Mutations in a helical minibinder against a GatB/YqeY domain-containing protein

A single phenylalanine supplied the only aromatic ring in the site studied on the target, a GatB/YqeY domain-containing protein from Sphingomonadales. The rest of this largely helical surface mixed aliphatic and polar side chains with acidic and basic patches.

Target sequence: MIRDDIKAAQLTAMKAGDKQSRNAISLIQAAIKNRDIEARTGKAPESDDALVVEVLQKMVKQRRESIEMFAKGGRQELADAETAEVAVIERFLPQQMSEAETSAAIETIKAELGATGMKDMGRVMAELKARHASELDMSKASGLVKAALS

Starting binder, 80 residues: LRRLQRQFRFVVDLSATVFAEFGRMIDETVAAIEAAPEEDPELYERLAGTYYGLFQAREALYGALKRLKEQIEAAEAAMQ

Structure prediction before any mutation:
Amino acid sequence: MIRDDIKAAQLTAMKAGDKQSRNAISLIQAAIKNRDIEARTGKAPESDDALVVEVLQKMVKQRRESIEMFAKGGRQELADAETAEVAVIERFLPQQMSEAETSAAIETIKAELGATGMKDMGRVMAELKARHASELDMSKASGLVKAALS
Amino acid sequence: LRRLQRQFRFVVDLSATVFAEFGRMIDETVAAIEAAPEEDPELYERLAGTYYGLFQAREALYGALKRLKEQIEAAEAAMQ
Repeated sequence: MIRDDIKAAQLTAMKAGDKQSRNAISLIQAAIKNRDIEARTGKAPESDDALVVEVLQKMVKQRRESIEMFAKGGRQELADAETAEVAVIERFLPQQMSEAETSAAIETIKAELGATGMKDMGRVMAELKARHASELDMSKASGLVKAALS
Repeated sequence: LRRLQRQFRFVVDLSATVFAEFGRMIDETVAAIEAAPEEDPELYERLAGTYYGLFQAREALYGALKRLKEQIEAAEAAMQ
């Protein structure tokens, strides 16, 4: 369970006096706590690991955008600090599917569902999410599904 | 576009100051947690709430940076 790994890493970072890791892991725990609250009032996640991966992927994406902005704004030291934080966050992400693996999964699902056009996009996306949500960035996957059904 | 880019750089510089302040408050909260007596669970719970609240507030800054980045990108696209 990724959530348990994060909790164990927090304790390890605190005992080692590793301030950078402690802070990054605490950010993860705070974001998960917020997502847990949202899940109580919304649609239940596919699994606990899927909820955690969604949180981690969002955090990485936001920070990579900020890295670009800090570098463009002449504050490379902030960009470097964000990069180090991303490295800690990424330690908890499972290995992600490549673009080639994603395209192959989409073609498999298309064949199984008989999907032929954009009217089928919702069905293909739902099945792709059910099979691979913890291994995919679903916003990037939607572009690949759109291309496959166009 | 130049005005928006100057506003962006100002926000980035201000963010550095704000992130540093969150760092100081987090360090103070950690020190207080480490010093808290084991017999005072109410103090510990208050300090833990403060600790995670500081991280939640810090995380909210990324939303503001993202919105500003989107404004700059839209302005750049309109110039093409």

All structures and effects on binding described here were computed, and none was measured.

The binder engaged the target through two helices. Helix 1 lay against target Phe70 and Leu78 and formed salt bridges with target Lys19, Arg22 and Arg75. Helix 2 crossed the target from the region of Leu27 and Ala30 to that of Ser66 and Met69. Each variant was made from the parent sequence, the best design at that point, and compared with it. Mutations always refer to the binder.

1. R58Q removed a helix 2 arginine that touched target Leu27 and paired with Glu82 and Glu85, while lying near the like charge of target Arg63. Predicted affinity was about the same, and the parent sequence was retained. Gln58 kept only the Leu27 contact. Relief of repulsion may have offset the lost salt bridges.

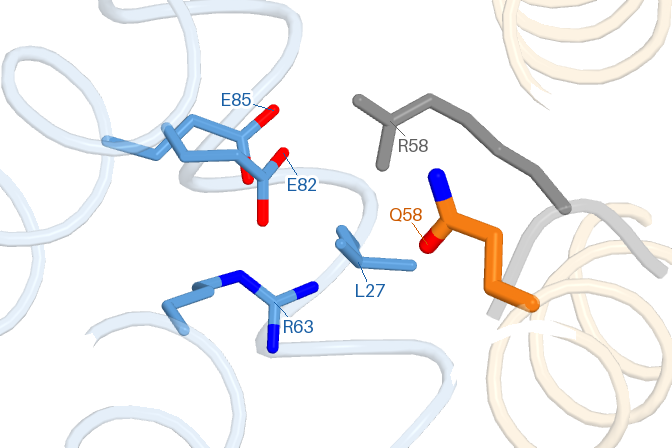
R58Q with target Leu27, Arg63, Glu82 and Glu85, showing the old side chain in gray, the new one in orange and target residues in blue. In every panel, a dashed line is a polar contact in that particular model; some don't hold up in repeat predictions, and the text doesn't count them.

2. F19R replaced a helix 1 phenylalanine that rested against target Phe70. The variant had higher predicted affinity and became the parent sequence. Arg19 formed salt bridges with target Glu82 and Glu85, and the binder shifted, bringing its Tyr52 to target Lys33 and Asn34 and its Phe55 to target Ala30. A positive charge facing the acidic patch was probably worth more than the contact between rings, although the repositioning may also have contributed.

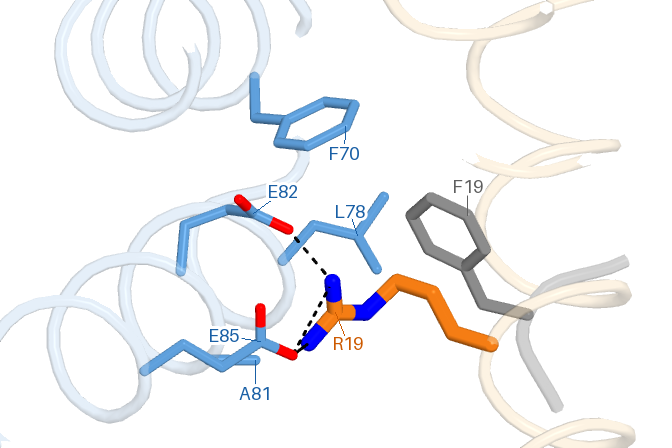
F19R with target Phe70, Leu78, Ala81, Glu82 and Glu85.

3. Y52F took the hydroxyl from a helix 2 tyrosine that lay against target Ala30 and Lys33 and hydrogen-bonded to Asn34. Little changed in predicted affinity, and the mutation was not carried forward. Phe52 made contact with target Ala30, Lys33, Asn34 and Ile37, so broader packing may have compensated for the missing hydrogen bond.

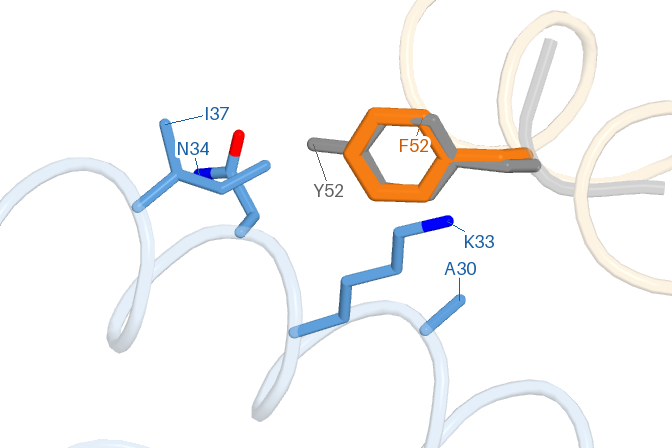
Y52F beside target Ala30, Lys33, Asn34 and Ile37.

4. G23D/Y52F combined the same mutation with a change at binder Gly23, which grazed target Asn23 from helix 1. Predicted affinity was lower, and the pair was dropped. Asp23 found no stable partner, Phe52 only brushed the target, and binder Phe55 lost its contacts with target Ala30, Ala31 and Asn34. Because Y52F alone had been neutral, the aspartate was the likely cause, by itself or in combination. Its added size and charge may have disturbed how the helices sat.

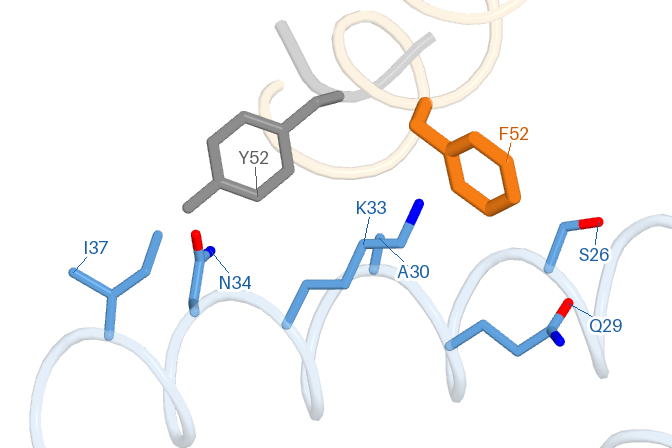
Y52F, from G23D/Y52F, with target Ser26, Gln29, Ala30, Lys33, Asn34 and Ile37.

5. R19N/F55L altered binder Arg19, the partner of target Glu82 and Glu85, and Phe55 on helix 2, which covered target Ala30, Ala31 and Asn34. The result was a much lower predicted affinity, and neither mutation was kept. Asn19 made no lasting contact, and Leu55 settled on target Ser26 and Leu27 as the binder moved. Losing the charge pairing and uncovering the alanines could both have mattered, but their effects were not separated.

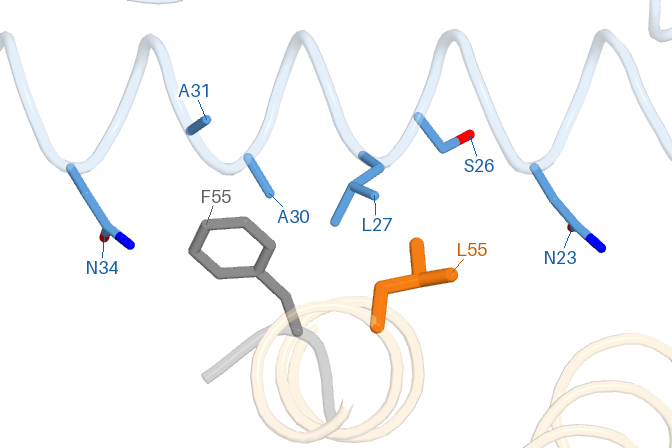
F55L with target Asn23, Ser26, Leu27, Ala30, Ala31 and Asn34.

6. V12L/D27E lengthened two helix 1 side chains: Val12, which touched target Phe70 and Arg75, and Asp27, which paired with target Lys19 and Arg22. Predicted affinity held level, leaving the parent sequence in place. Leu12 met target Phe70 and Gly73, while Glu27 kept the Arg22 salt bridge and leaned on Lys19. Both mutations preserved the original chemistry, which probably explained the tolerance.

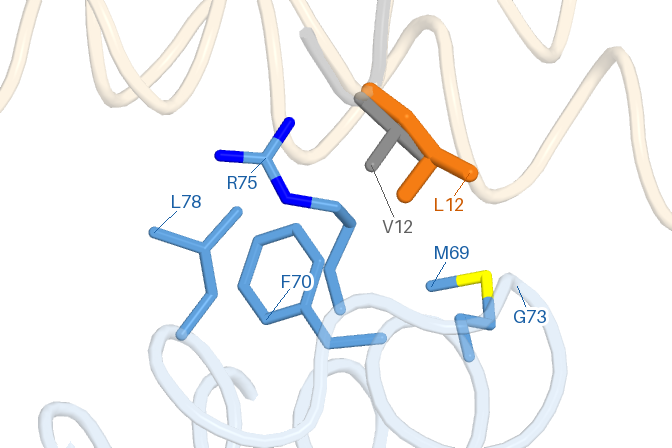
V12L among target Met69, Phe70, Gly73, Arg75 and Leu78.

7. In E45W/F55I, both on helix 2, the original Glu45 had no persistent target contact, whereas Phe55 lay over target Ala30, Ala31 and Asn34. This variant was far lower in predicted affinity and was discarded. Trp45 also stayed out of the interface, Ile55 moved to target Ser26 and Leu27, and binder Arg19 lost its bridge to target Glu85. The contacts suggested that a short, branched side chain substituted poorly for the ring, although an effect of Trp45 could not be excluded.

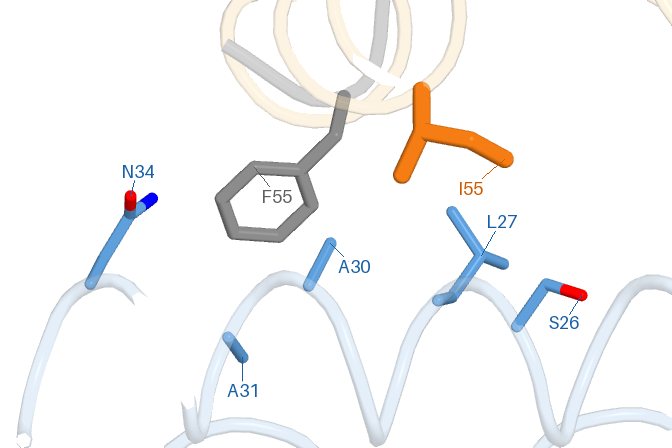
F55I with target Ser26, Leu27, Ala30, Ala31 and Asn34.

8. V12I/F55Y enlarged the binder valine beside target Phe70 and Arg75 and added a hydroxyl to the ring over target Ala30, Ala31 and Asn34. With predicted affinity essentially unchanged, the parent sequence stood. Both new residues kept their predecessors' partners, consistent with each retaining a similar shape.

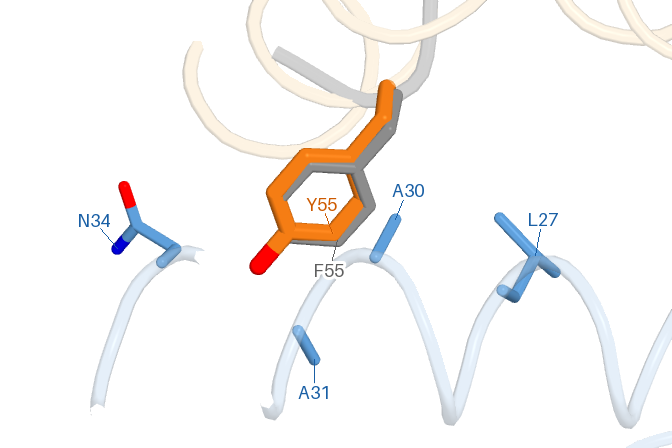
F55Y, from V12I/F55Y, with target Leu27, Ala30, Ala31 and Asn34.

9. F55Y was next made alone, at the same ring over the target alanines. Predicted affinity again resembled that of the parent sequence, which was retained. Tyr55 covered target Ala30, Ala31 and Asn34 as phenylalanine had. The small alanine side chains probably left a shallow surface suited to either flat ring. The comparison also implied that V12I had contributed little in the preceding variant.

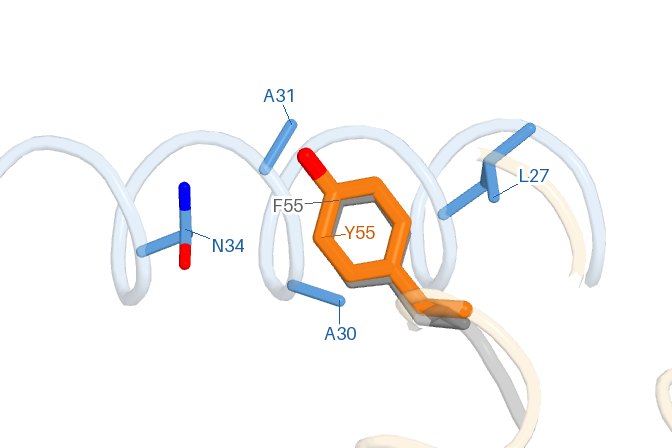
F55Y alone with target Leu27, Ala30, Ala31 and Asn34.

10. Y62N/L65V shortened two helix 2 residues. Tyr62 had nestled among target Gln62, Arg63, Ser66 and Glu82, hydrogen-bonding to the last, and Leu65 had touched target Met69 and Phe70. Predicted affinity was much lower, and the variant was set aside. Asn62 held no stable contact, Val65 reached only Met69, and the binder shifted. The smaller side chains apparently could not fill this part of the interface, though the share of each remained unknown.

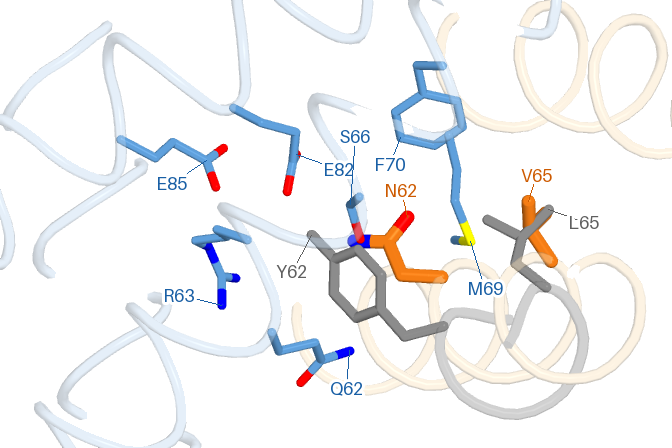
Y62N/L65V with target Gln62, Arg63, Ser66, Met69, Phe70, Glu82 and Glu85.

11. I26L/F55M changed Ile26 on helix 1, which contacted target Arg22, Asn23 and Ser26, together with the Phe55 ring over target Ala30, Ala31 and Asn34. The pair gave lower predicted affinity and was not adopted. Leu26 no longer reached Arg22, and Met55 lay on target Leu27 and Ala30, away from Ala31 and Asn34. Either loss of packing could have been responsible.

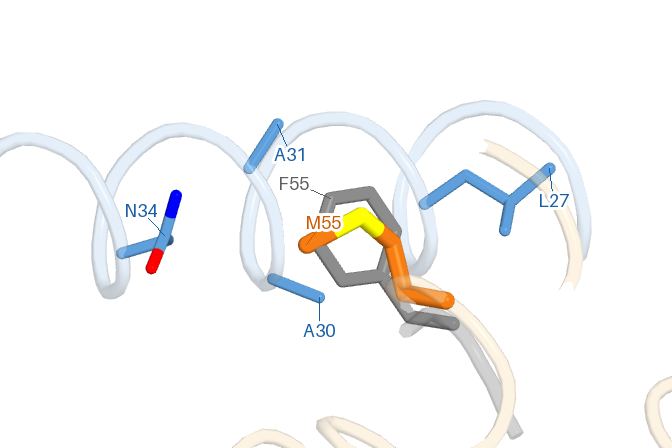
F55M, from I26L/F55M, with target Leu27, Ala30, Ala31 and Asn34.

12. F55I/E59Q replaced the same ring and neutralized Glu59, a helix 2 residue hydrogen-bonded to target Gln62. Predicted affinity came out far lower, so the parent sequence stayed. Gln59 preserved the hydrogen bond, but Ile55 touched only target Leu27 and Ala30. Both variants containing Ile55 had thus fared badly, which cast suspicion on the isoleucine without isolating it.

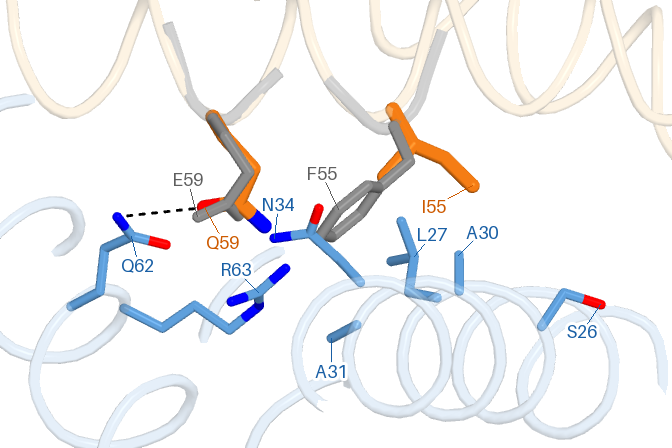
F55I/E59Q with target Ser26, Leu27, Ala30, Ala31, Asn34, Gln62 and Arg63.

13. D27Y put an aromatic residue in place of the helix 1 aspartate that formed salt bridges with target Lys19 and Arg22. The mutation lowered predicted affinity and was not kept. Tyr27 made only glancing contact with those basic residues. The cost could have come from the lost charge or from a bulky ring that fitted poorly there.

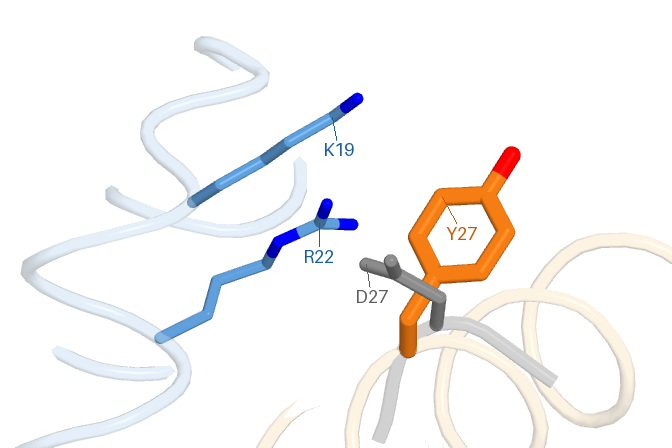
D27Y beside target Lys19 and Arg22.

14. D27A trimmed the same aspartate, the partner of target Lys19 and Arg22, to a methyl side chain. No appreciable change in predicted affinity followed, and the parent sequence was retained. Ala27 merely skimmed Arg22. The salt bridges therefore appeared dispensable, perhaps because exposed ion pairs gain little over hydration, and bulk became the likelier explanation for the tyrosine result.

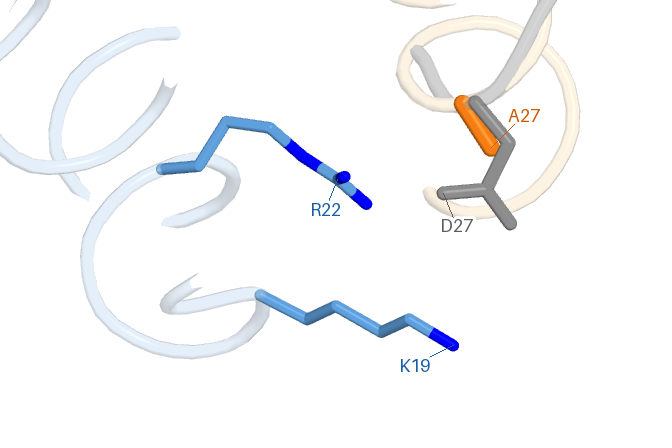
D27A beside target Lys19 and Arg22.

15. L54Y/E59Q changed two helix 2 residues: Leu54, which had no consistent target contact, and Glu59, which hydrogen-bonded to target Gln62. Predicted affinity was much higher, and this variant became the parent sequence. Tyr54 reached target Leu27, while Gln59 scarcely met Gln62. Binder Tyr51 gained hydrogen bonds to target Arg22 and Asn23, and binder Arg19 gained contact with target Phe70 while losing its Glu85 bridge. The larger ring plausibly buried more hydrophobic surface, but removing the charge at position 59 may also have helped, and neither mutation was tested alone.

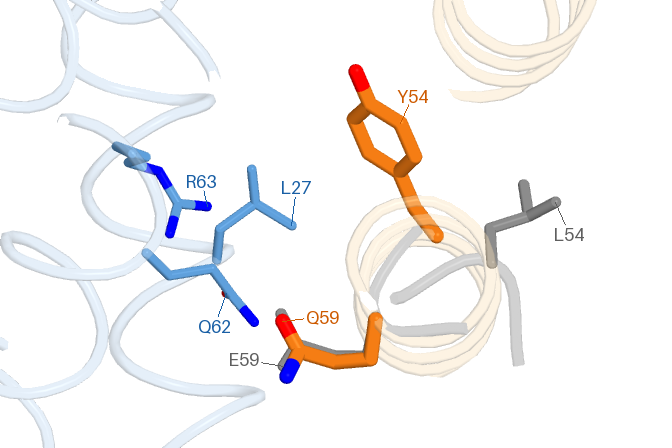
L54Y/E59Q with target Leu27, Gln62 and Arg63.

16. F55M was made alone in the new parent sequence, where Phe55 still covered target Ala30, Ala31 and Asn34. Predicted affinity was comparable, and phenylalanine was retained. Met55 kept all of those partners, unlike in I26L/F55M. Coverage of this patch thus seemed to matter more than aromaticity itself. The earlier loss could have reflected either I26L or the different parent sequence.

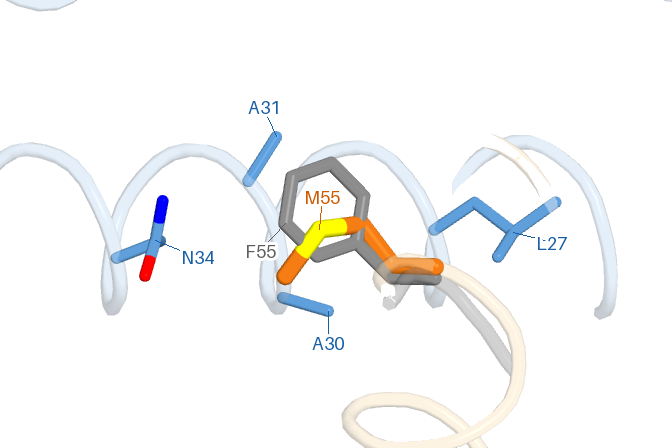
F55M alone with target Leu27, Ala30, Ala31 and Asn34.

The best design was variant 15, carrying F19R/L54Y/E59Q. Its predicted affinity was much higher than that of the starting binder, and its interface was modelled with confidence.

Final sequence: LRRLQRQFRFVVDLSATVRAEFGRMIDETVAAIEAAPEEDPELYERLAGTYYGYFQARQALYGALKRLKEQIEAAEAAMQ

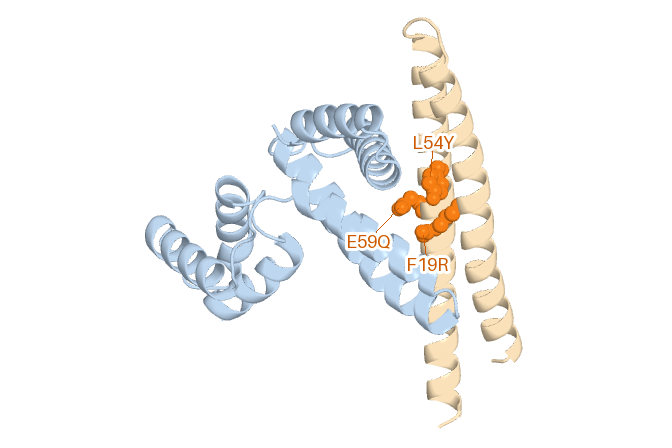
The final complex, with the target in pale blue, the binder in pale orange and the F19R/L54Y/E59Q side chains as orange spheres.

The predictions favored a binder with large side chains along helix 2. Position 55 needed to cover target Ala30, Ala31 and Asn34, as phenylalanine and tyrosine did, and as methionine did in one background. Binder Tyr62 and Leu65 together filled the region around target Ser66, Met69 and Phe70. Tyrosine at position 54, over target Leu27, was favored in combination with glutamine at 59. On helix 1, arginine at position 19, facing target Glu82, was preferred to phenylalanine.

Other binder positions were more permissive in the predictions: 12 accepted valine, leucine or isoleucine, 52 tyrosine or phenylalanine, 58 arginine or glutamine, and 27 aspartate, glutamate or alanine. A modelled salt bridge was therefore not always worth preserving. The predictions argued against tyrosine at 27 and, on the evidence of paired mutations, against aspartate at 23, asparagine at 19, leucine or isoleucine at 55, and shortening residues 62 and 65 together.